Editing a nanobody against a tail fiber assembly protein

The target is a tail fiber assembly protein from Enterobacteriaceae: MFKDGAVIKRIYTADEQQQQAESQKAALLSEAESVIQPLERAVRLNMATDEERSRLEAWERYSVLVSRVDPGKS

The starting nanobody, numbered sequentially rather than by an antibody scheme, is: ELQLVESGGGLVQAGGSLTVSCAASGRFFDLNSMAWSRQAPGKERELVAGIGSDGSTFYADTVKGRFTISRDNAKNTLYLQMNSLKPEDTAMYYCAARPYGLSRKLSLYDYWGQGTQVTVSG

Structure prediction before any mutation:
Amino acid sequence: MFKDGAVIKRIYTADEQQQQAESQKAALLSEAESVIQPLERAVRLNMATDEERSRLEAWERYSVLVSRVDPGKS
Amino acid sequence: ELQLVESGGGLVQAGGSLTVSCAASGRFFDLNSMAWSRQAPGKERELVAGIGSDGSTFYADTVKGRFTISRDNAKNTLYLQMNSLKPEDTAMYYCAARPYGLSRKLSLYDYWGQGTQVTVSG
């Protein structure tokens, strides 16, 4: 079946769903690195605010958890 | 990037009820803490309720007992059930998310929606 209608979302194969999951994970890890790097630098230089330290910890934990997700299971 | 889109706002009479929803994109909704904030005309934006990835919640004193926050991780959706609405609840309501832990600090929420208007007449 090659077509169901003009408004229907594209139907993705299992391989395409796996690649989408891998891409979403990679994009999120890249975003996390962009947030973490300047905050980590501020902390190392003892220039970080309390808010910046809290944000860094949250993003670091998030990055670790995301990195551990198996893209094929979600 | 987590994208957030609110819906369900509208006009409601004082004493009435309304549920607003927030649809989130992406595979990692369950790793985020979520919150609702609001901004009334001429007022500062304030957090009204939050819910953690572990299901823990908080409420602002002004809404406690009237509002209920909930989430459905299978549907990537956040809800706010608002009961006993007052004219003072009139505001633009925004969905927000942050990585990992729940926070009562507005400035620590990294992802924001565009908002949905709630207007309480009477």
């Amino acid at each position: 079946m090659f077509k169901d209608g003009a408004v229907i979302k594209r139907i993705y194969t299992a391989d395409e769903q796996q690649q989408q999951a891998e891409s979403q994970k990679a994009a999120l890890l890249s975003e996390a690195e962009s947030v973490i790097q300047p905050l980590e630098r501020a902390v190392r230089l003892n220039m970080a605010t309390d808010e910046e330290r809290s944000r860094l910890e949250a993003w670091e934990r998030y990055s670790v958890l995301v990195s551990r997700v198996d893209p094929g299971k979600s | 990037e987590l994208q957030l889109v609110e819906s369900g706002g509208g006009l409601v009479q004082a004493g009435g009820s309304l549920t607003v929803s927030c649809a989130a994109s992406g595979r990692f909704f369950d790793l985020n803490s979520m919150a609702w904030s609001r901004q009334a005309p001429g007022k500062e934006r304030e957090l009204v309720a939050g819910i953690g990835s572990d299901g823990s919640t908080f409420y602002a004193d002004t809404v406690k007992g009237r509002f209920t926050i909930s989430r459905d991780n299978a549907k990537n959706t956040l809800y706010l059930q608002m009961n006993s609405l007052k004219p003072e609840d009139t505001a633009m309501y925004y969905c927000a998310a942050r990585p990992y832990g729940l926070s009562r600090k507005l400035s620590l929420y990294d992802y924001w929606g565009q908002g949905t208007q709630v207007t309480v007449s009477g």

All structures and binding changes here are computed predictions, not laboratory measurements.

In round one, the binder edits R27S/N32F leave the predicted hold on the target far looser than at the start. Both sit in CDR1, where R27 lies against target A21 and Q24 and hydrogen-bonds to Q24 and the Q17 backbone, while N32 touches and hydrogen-bonds to target Y62. The variant cannot be placed reliably, so we cannot say which edit is responsible, and the starting design stays.

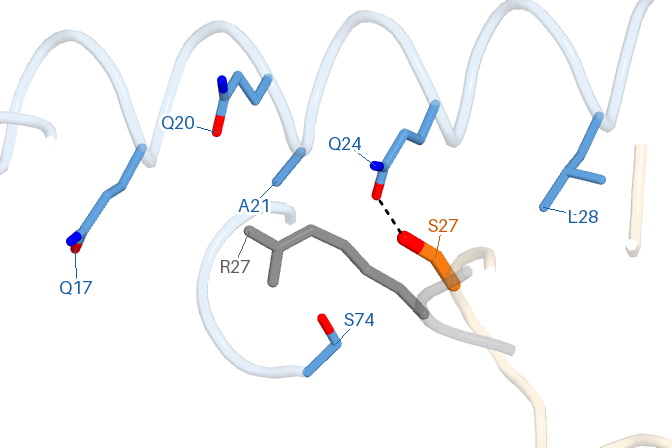
R27S is shown near target Q17, A21 and Q24, with the old side chain gray, the new one orange and target residues blue. Dashes in these pictures mark polar contacts in a single prediction; the text goes by what most predictions agree on, which may be fewer bonds.

For R27S/S53R, in round two, predicted binding is higher. The serine keeps a hydrogen bond to target Q24 but gives up the reach to Q17 and A21. In CDR2, S53 has no stable contact, and its arginine replacement only grazes target L65. These contacts do not explain the gain, though they suggest that the long side chain at binder position 27 is dispensable. Both edits carry forward.

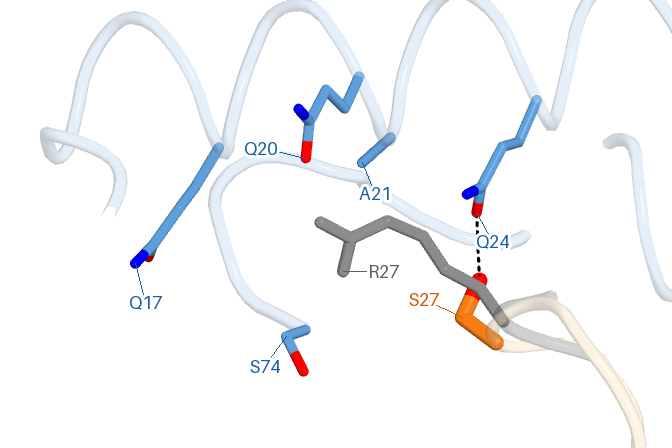
R27S is shown with target Q17, Q20, A21 and Q24.

Here's the takeaway for L31N/R98I in round three: modelled binding deteriorates sharply, and the pair is dropped. Binder L31, in CDR1, sits against target Y62, L65 and V66, and R98, in CDR3, hydrogen-bonds to the backbone of target S54. The variant has no dependable placement. Plausibly, asparagine is too polar for that hydrophobic patch, and an isoleucine side chain cannot donate the hydrogen bond.

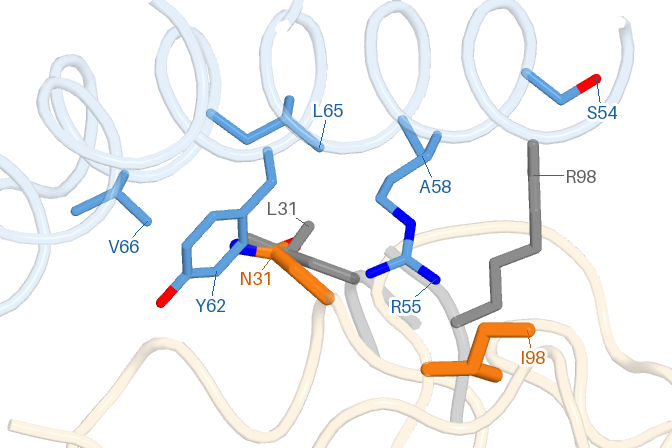
L31N/R98I is shown with target S54, Y62, L65 and V66.

Round four examines P99M/L108K, both in CDR3. Predicted binding is greatly diminished, and neither edit is kept. Binder P99 rests on target W59 and Y62, and L108 on target E51, S54 and R55. The new contacts are uncertain, but losing proline may loosen the loop, and lysine would put a positive charge near target R55 as well as E51.

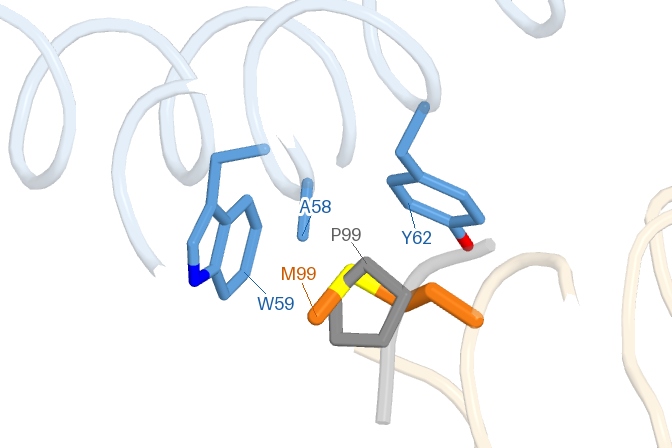
P99M is shown with target A58, W59 and Y62.

In round five the binder carries Y100A/Y111N, and it is predicted to fall far short of the best design so far. In CDR3, Y100 lies along target R61 and L65, while Y111 contacts target W59 and E31 and hydrogen-bonds to the latter. No trustworthy complex emerges, perhaps because removing both rings strips away too much contact surface. The tyrosines stay.

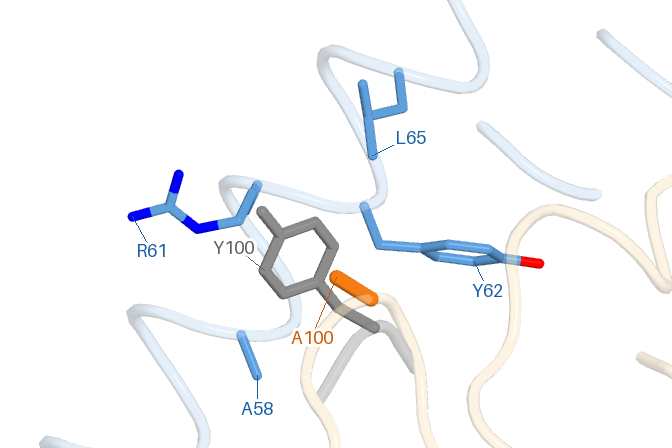
Y100A is shown with target A58, R61, Y62 and L65.

F28V/N32S, in round six, leaves the modelled grip much looser and is set aside. Binder F28, in CDR1, spans target Q24, K25, L28, V66 and V69, whereas valine meets only target L28 and Y62. The binder's N32 leans on target Y62, which serine scarcely reaches. Both side chains shrink, so thinner packing is a likely cause.

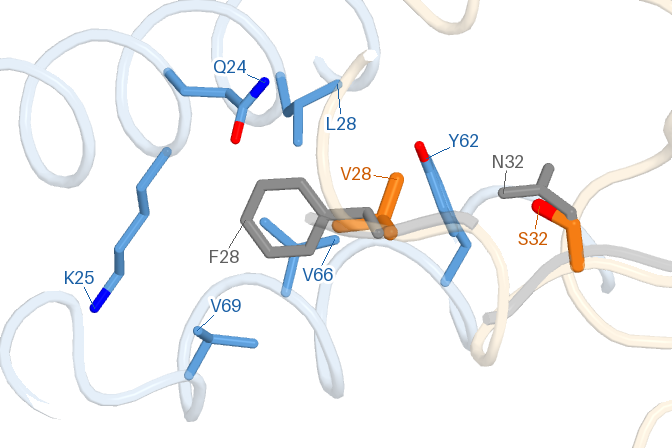
F28V/N32S is shown with target Q24, K25, L28, Y62, V66 and V69.

For L31I/P99L, in round seven, computed binding is far lower, and the pair is discarded. The original residues both touch target Y62, with L31 also on target L65 and V66 and P99 on target W59. The variant finds no convincing position even though both replacements are hydrophobic, which suggests that shape or backbone geometry matters at one or both sites.

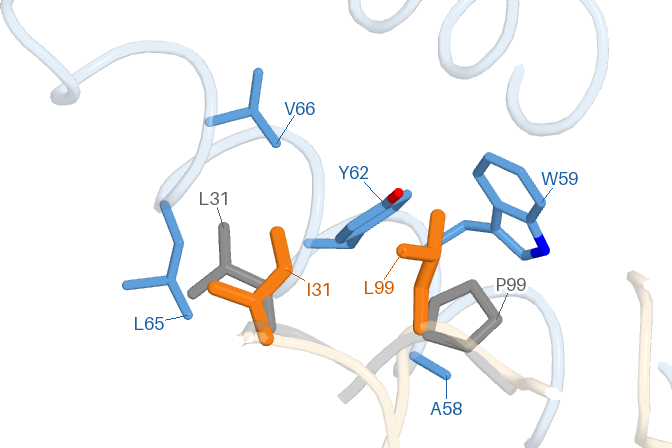
L31I/P99L is laid onto the earlier design's pose, with target W59, Y62, L65 and V66.

The takeaway for F28W/L108N in round eight is that predicted binding deteriorates severely, so neither edit survives. The new arrangement is too uncertain to read. Tryptophan may fit poorly where binder F28 sits among target L28, V66 and V69, and asparagine offers less nonpolar surface than binder L108 presents to target E51, S54 and R55.

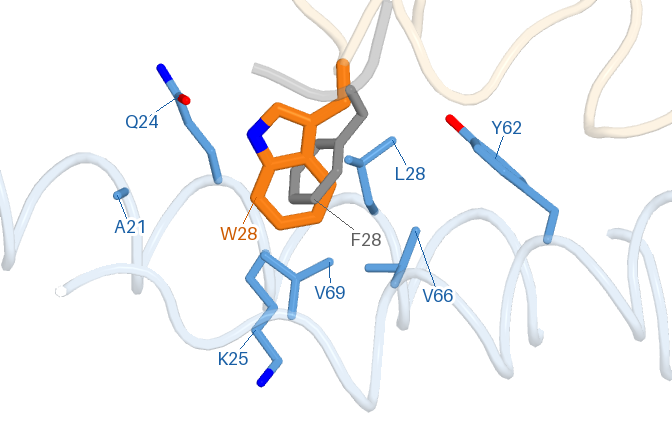
F28W is shown with target Q24, K25, L28, V66 and V69.

Round nine looks at Y100D/K105Y in CDR3. Expected binding is diminished, and the best design so far stands. Aspartate retains the tyrosine's contact with target R61 but loses L65. Binder K105 only brushes target E51, its replacement makes no lasting contact, and binder L108 leaves target S54. A negative charge beside R61 apparently does not make up for these losses.

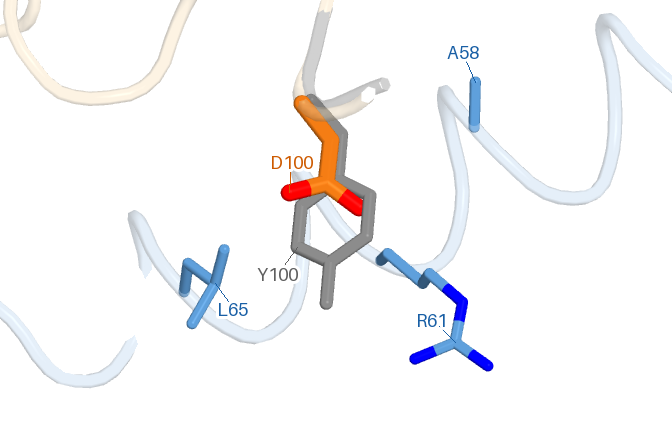
Y100D is shown with target A58, R61 and L65.

Carrying S107N/D110W in round ten, the binder roughly matches the best design so far in predicted binding. At CDR3 position 107, the backbone hydrogen bond to target R55 persists, but the bond to E51 goes. Binder D110 forms a salt bridge with target R55 and a hydrogen bond to W59; tryptophan trades these for a hydrogen bond to target E31 and contact with V35, while still touching W59. Elsewhere, binder Y100 gains target A58, binder L108 and Y111 lose target S54 and W59 respectively, and binder S27 bonds to target Q24 through its backbone instead. Gains and losses seem to cancel, and the edits are not adopted.

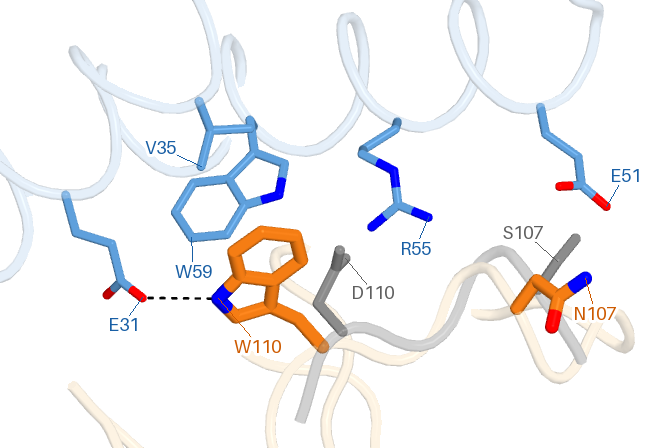
S107N/D110W is shown with target E31, V35, E51, R55 and W59.

In round eleven, N32F/G52S leaves the predicted hold tighter, and both edits carry forward. Phenylalanine contacts target Y62 as asparagine does, and its ring may be a better partner for the tyrosine. Position 52, in CDR2, has no stable target contact either way. Binder S27 moves its hydrogen bond from target Q24 to Y62 and binder Y100 gains target A58, while binder F28 and L31 lose target K25 and V66 respectively. Recall that R27S/N32F fares badly in round one. The only differences now are G52S/S53R, so CDR2 appears to matter in a way the contacts do not explain.

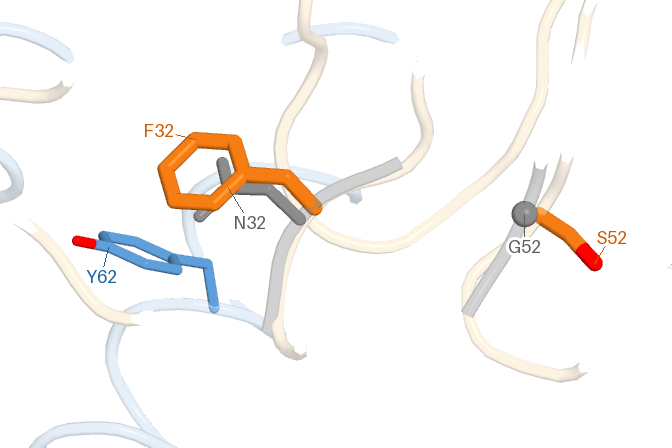
N32F/G52S is shown with target Y62.

For P99N/Y100E, in round twelve, modelled binding is much lower, and the pair is rejected. Binder P99 nestles against target A58, W59 and Y62, while Y100 covers target A58, R61 and L65 and hydrogen-bonds to R61. The variant has no credible docking. Polar and charged replacements probably suit this largely hydrophobic helix face poorly.

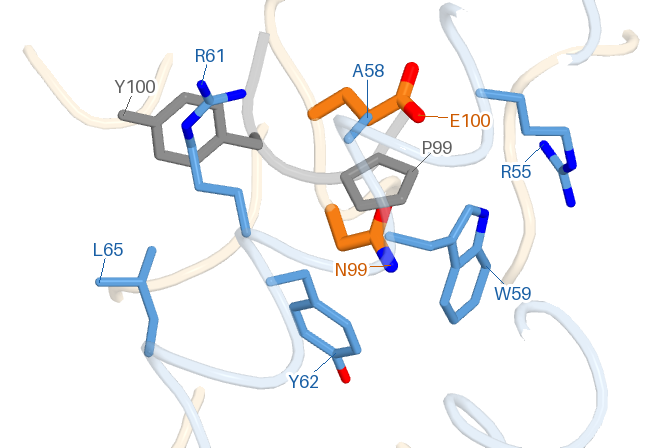
P99N/Y100E is shown with target A58, W59, R61, Y62 and L65.

Here's the upshot of F32Y/R98F in round thirteen: predicted binding deteriorates steeply, and both edits are dropped. Tyrosine adds a hydroxyl to the ring facing target Y62, while phenylalanine cannot reproduce the hydrogen bonds from binder R98 to the side chain and backbone of target S54. No reliable complex results. As in round three, losing R98 may be costly, but again it is not changed alone.

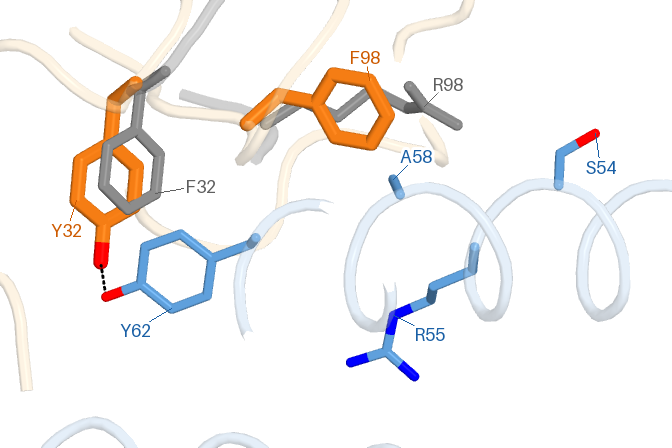
F32Y/R98F is shown with target S54, R55, A58 and Y62.

Round fourteen examines F28L/Y111F. Computed binding is enhanced, and both edits are kept. The new leucine holds on to target L28 but lacks the phenylalanine's contacts with V66 and V69. Binder F111 stays on target W59 and, having no hydroxyl, gives up the hydrogen bond to target E31. The binder's E1 also loses its backbone bond to target E31, and R98 its bond to the side chain of target S54, while L108 regains contact with that serine. With so much lost, the contacts do not account for the improvement.

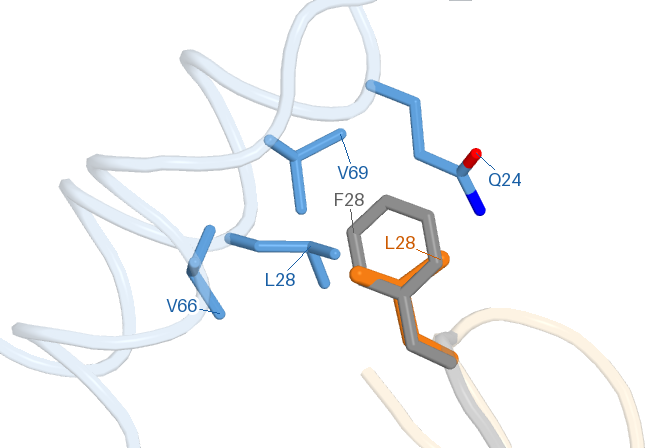
F28L is shown with target Q24, L28, V66 and V69.

With L28V/F111L in round fifteen, the binder is predicted to underperform the best design so far by a wide margin. Valine still touches target L28, but leucine at 111 loses target W59 and finds no steady substitute. The binder shifts, and its S27, R98 and Y100 lose their links to target Y62, S54 and A58 respectively. The smaller side chains may no longer brace the loops in place, and neither is retained.

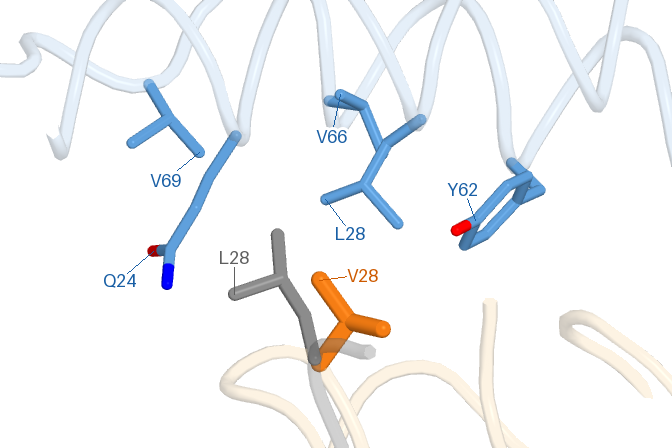
L28V is shown with target Q24, L28, Y62, V66 and V69.

In round sixteen, Y100E/S107K leaves the expected hold far looser and is discarded. Whereas binder Y100 lies on target A58, R61 and L65, the glutamate turns up against target K25, L28 and V69, hydrogen-bonding to the K25 backbone. Lysine loses the serine's bonds to target E51 and R55 with nothing stable in return, and binder R98 and L108 both leave target S54. This looks like CDR3 being displaced from its site.

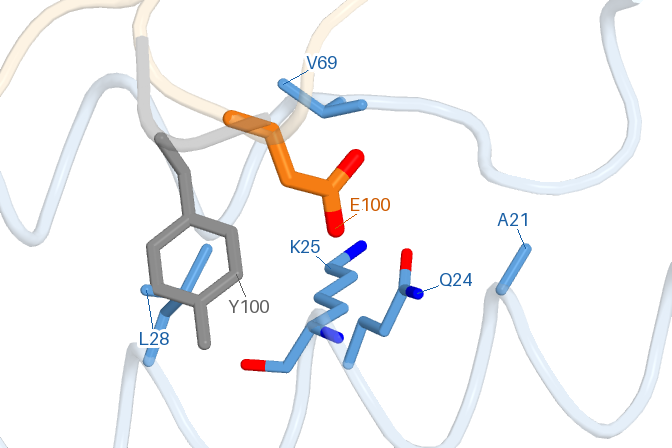
Y100E is shown with target K25, L28 and V69, with the earlier binder laid onto the variant's pose.

The best design overall comes from round fourteen and carries R27S/F28L/N32F/G52S/S53R/Y111F. It is predicted to bind far better than the start, with a confidently modelled interface.

Its sequence is: ELQLVESGGGLVQAGGSLTVSCAASGSLFDLFSMAWSRQAPGKERELVAGISRDGSTFYADTVKGRFTISRDNAKNTLYLQMNSLKPEDTAMYYCAARPYGLSRKLSLYDFWGQGTQVTVSG

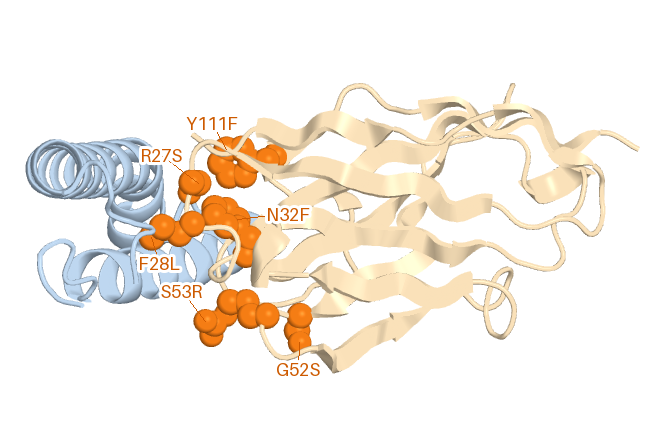
The final complex is shown with the target pale blue, the binder pale orange and the side chains that differ from the start as orange spheres.

The predictions favor a binder that covers the target's helical face around A58, W59, Y62, L65 and V66 with well-fitted hydrophobic side chains. On the binder, that means leucine at 31, phenylalanine at 32 in the company of S52 and R53, proline at 99, tyrosine at 100 and an aromatic ring at 111, whose hydroxyl is dispensable. Leucine at 28 meets target L28, and serine suffices at 27. Alongside this patch, the favored design keeps binder R98 bonded to the backbone of target S54, binder S107 and L108 against target E51 and R55, and binder D110 paired with target R55, although S107N/D110W is tolerated.

The predictions disfavor variants that replace binder L31, R98, P99 or L108, put a small or acidic residue at 100, remove the ring at 111, or place valine or tryptophan at 28. Because every round pairs its edits, these preferences are inferences from combinations, and any one of them may depend on the rest of the binder.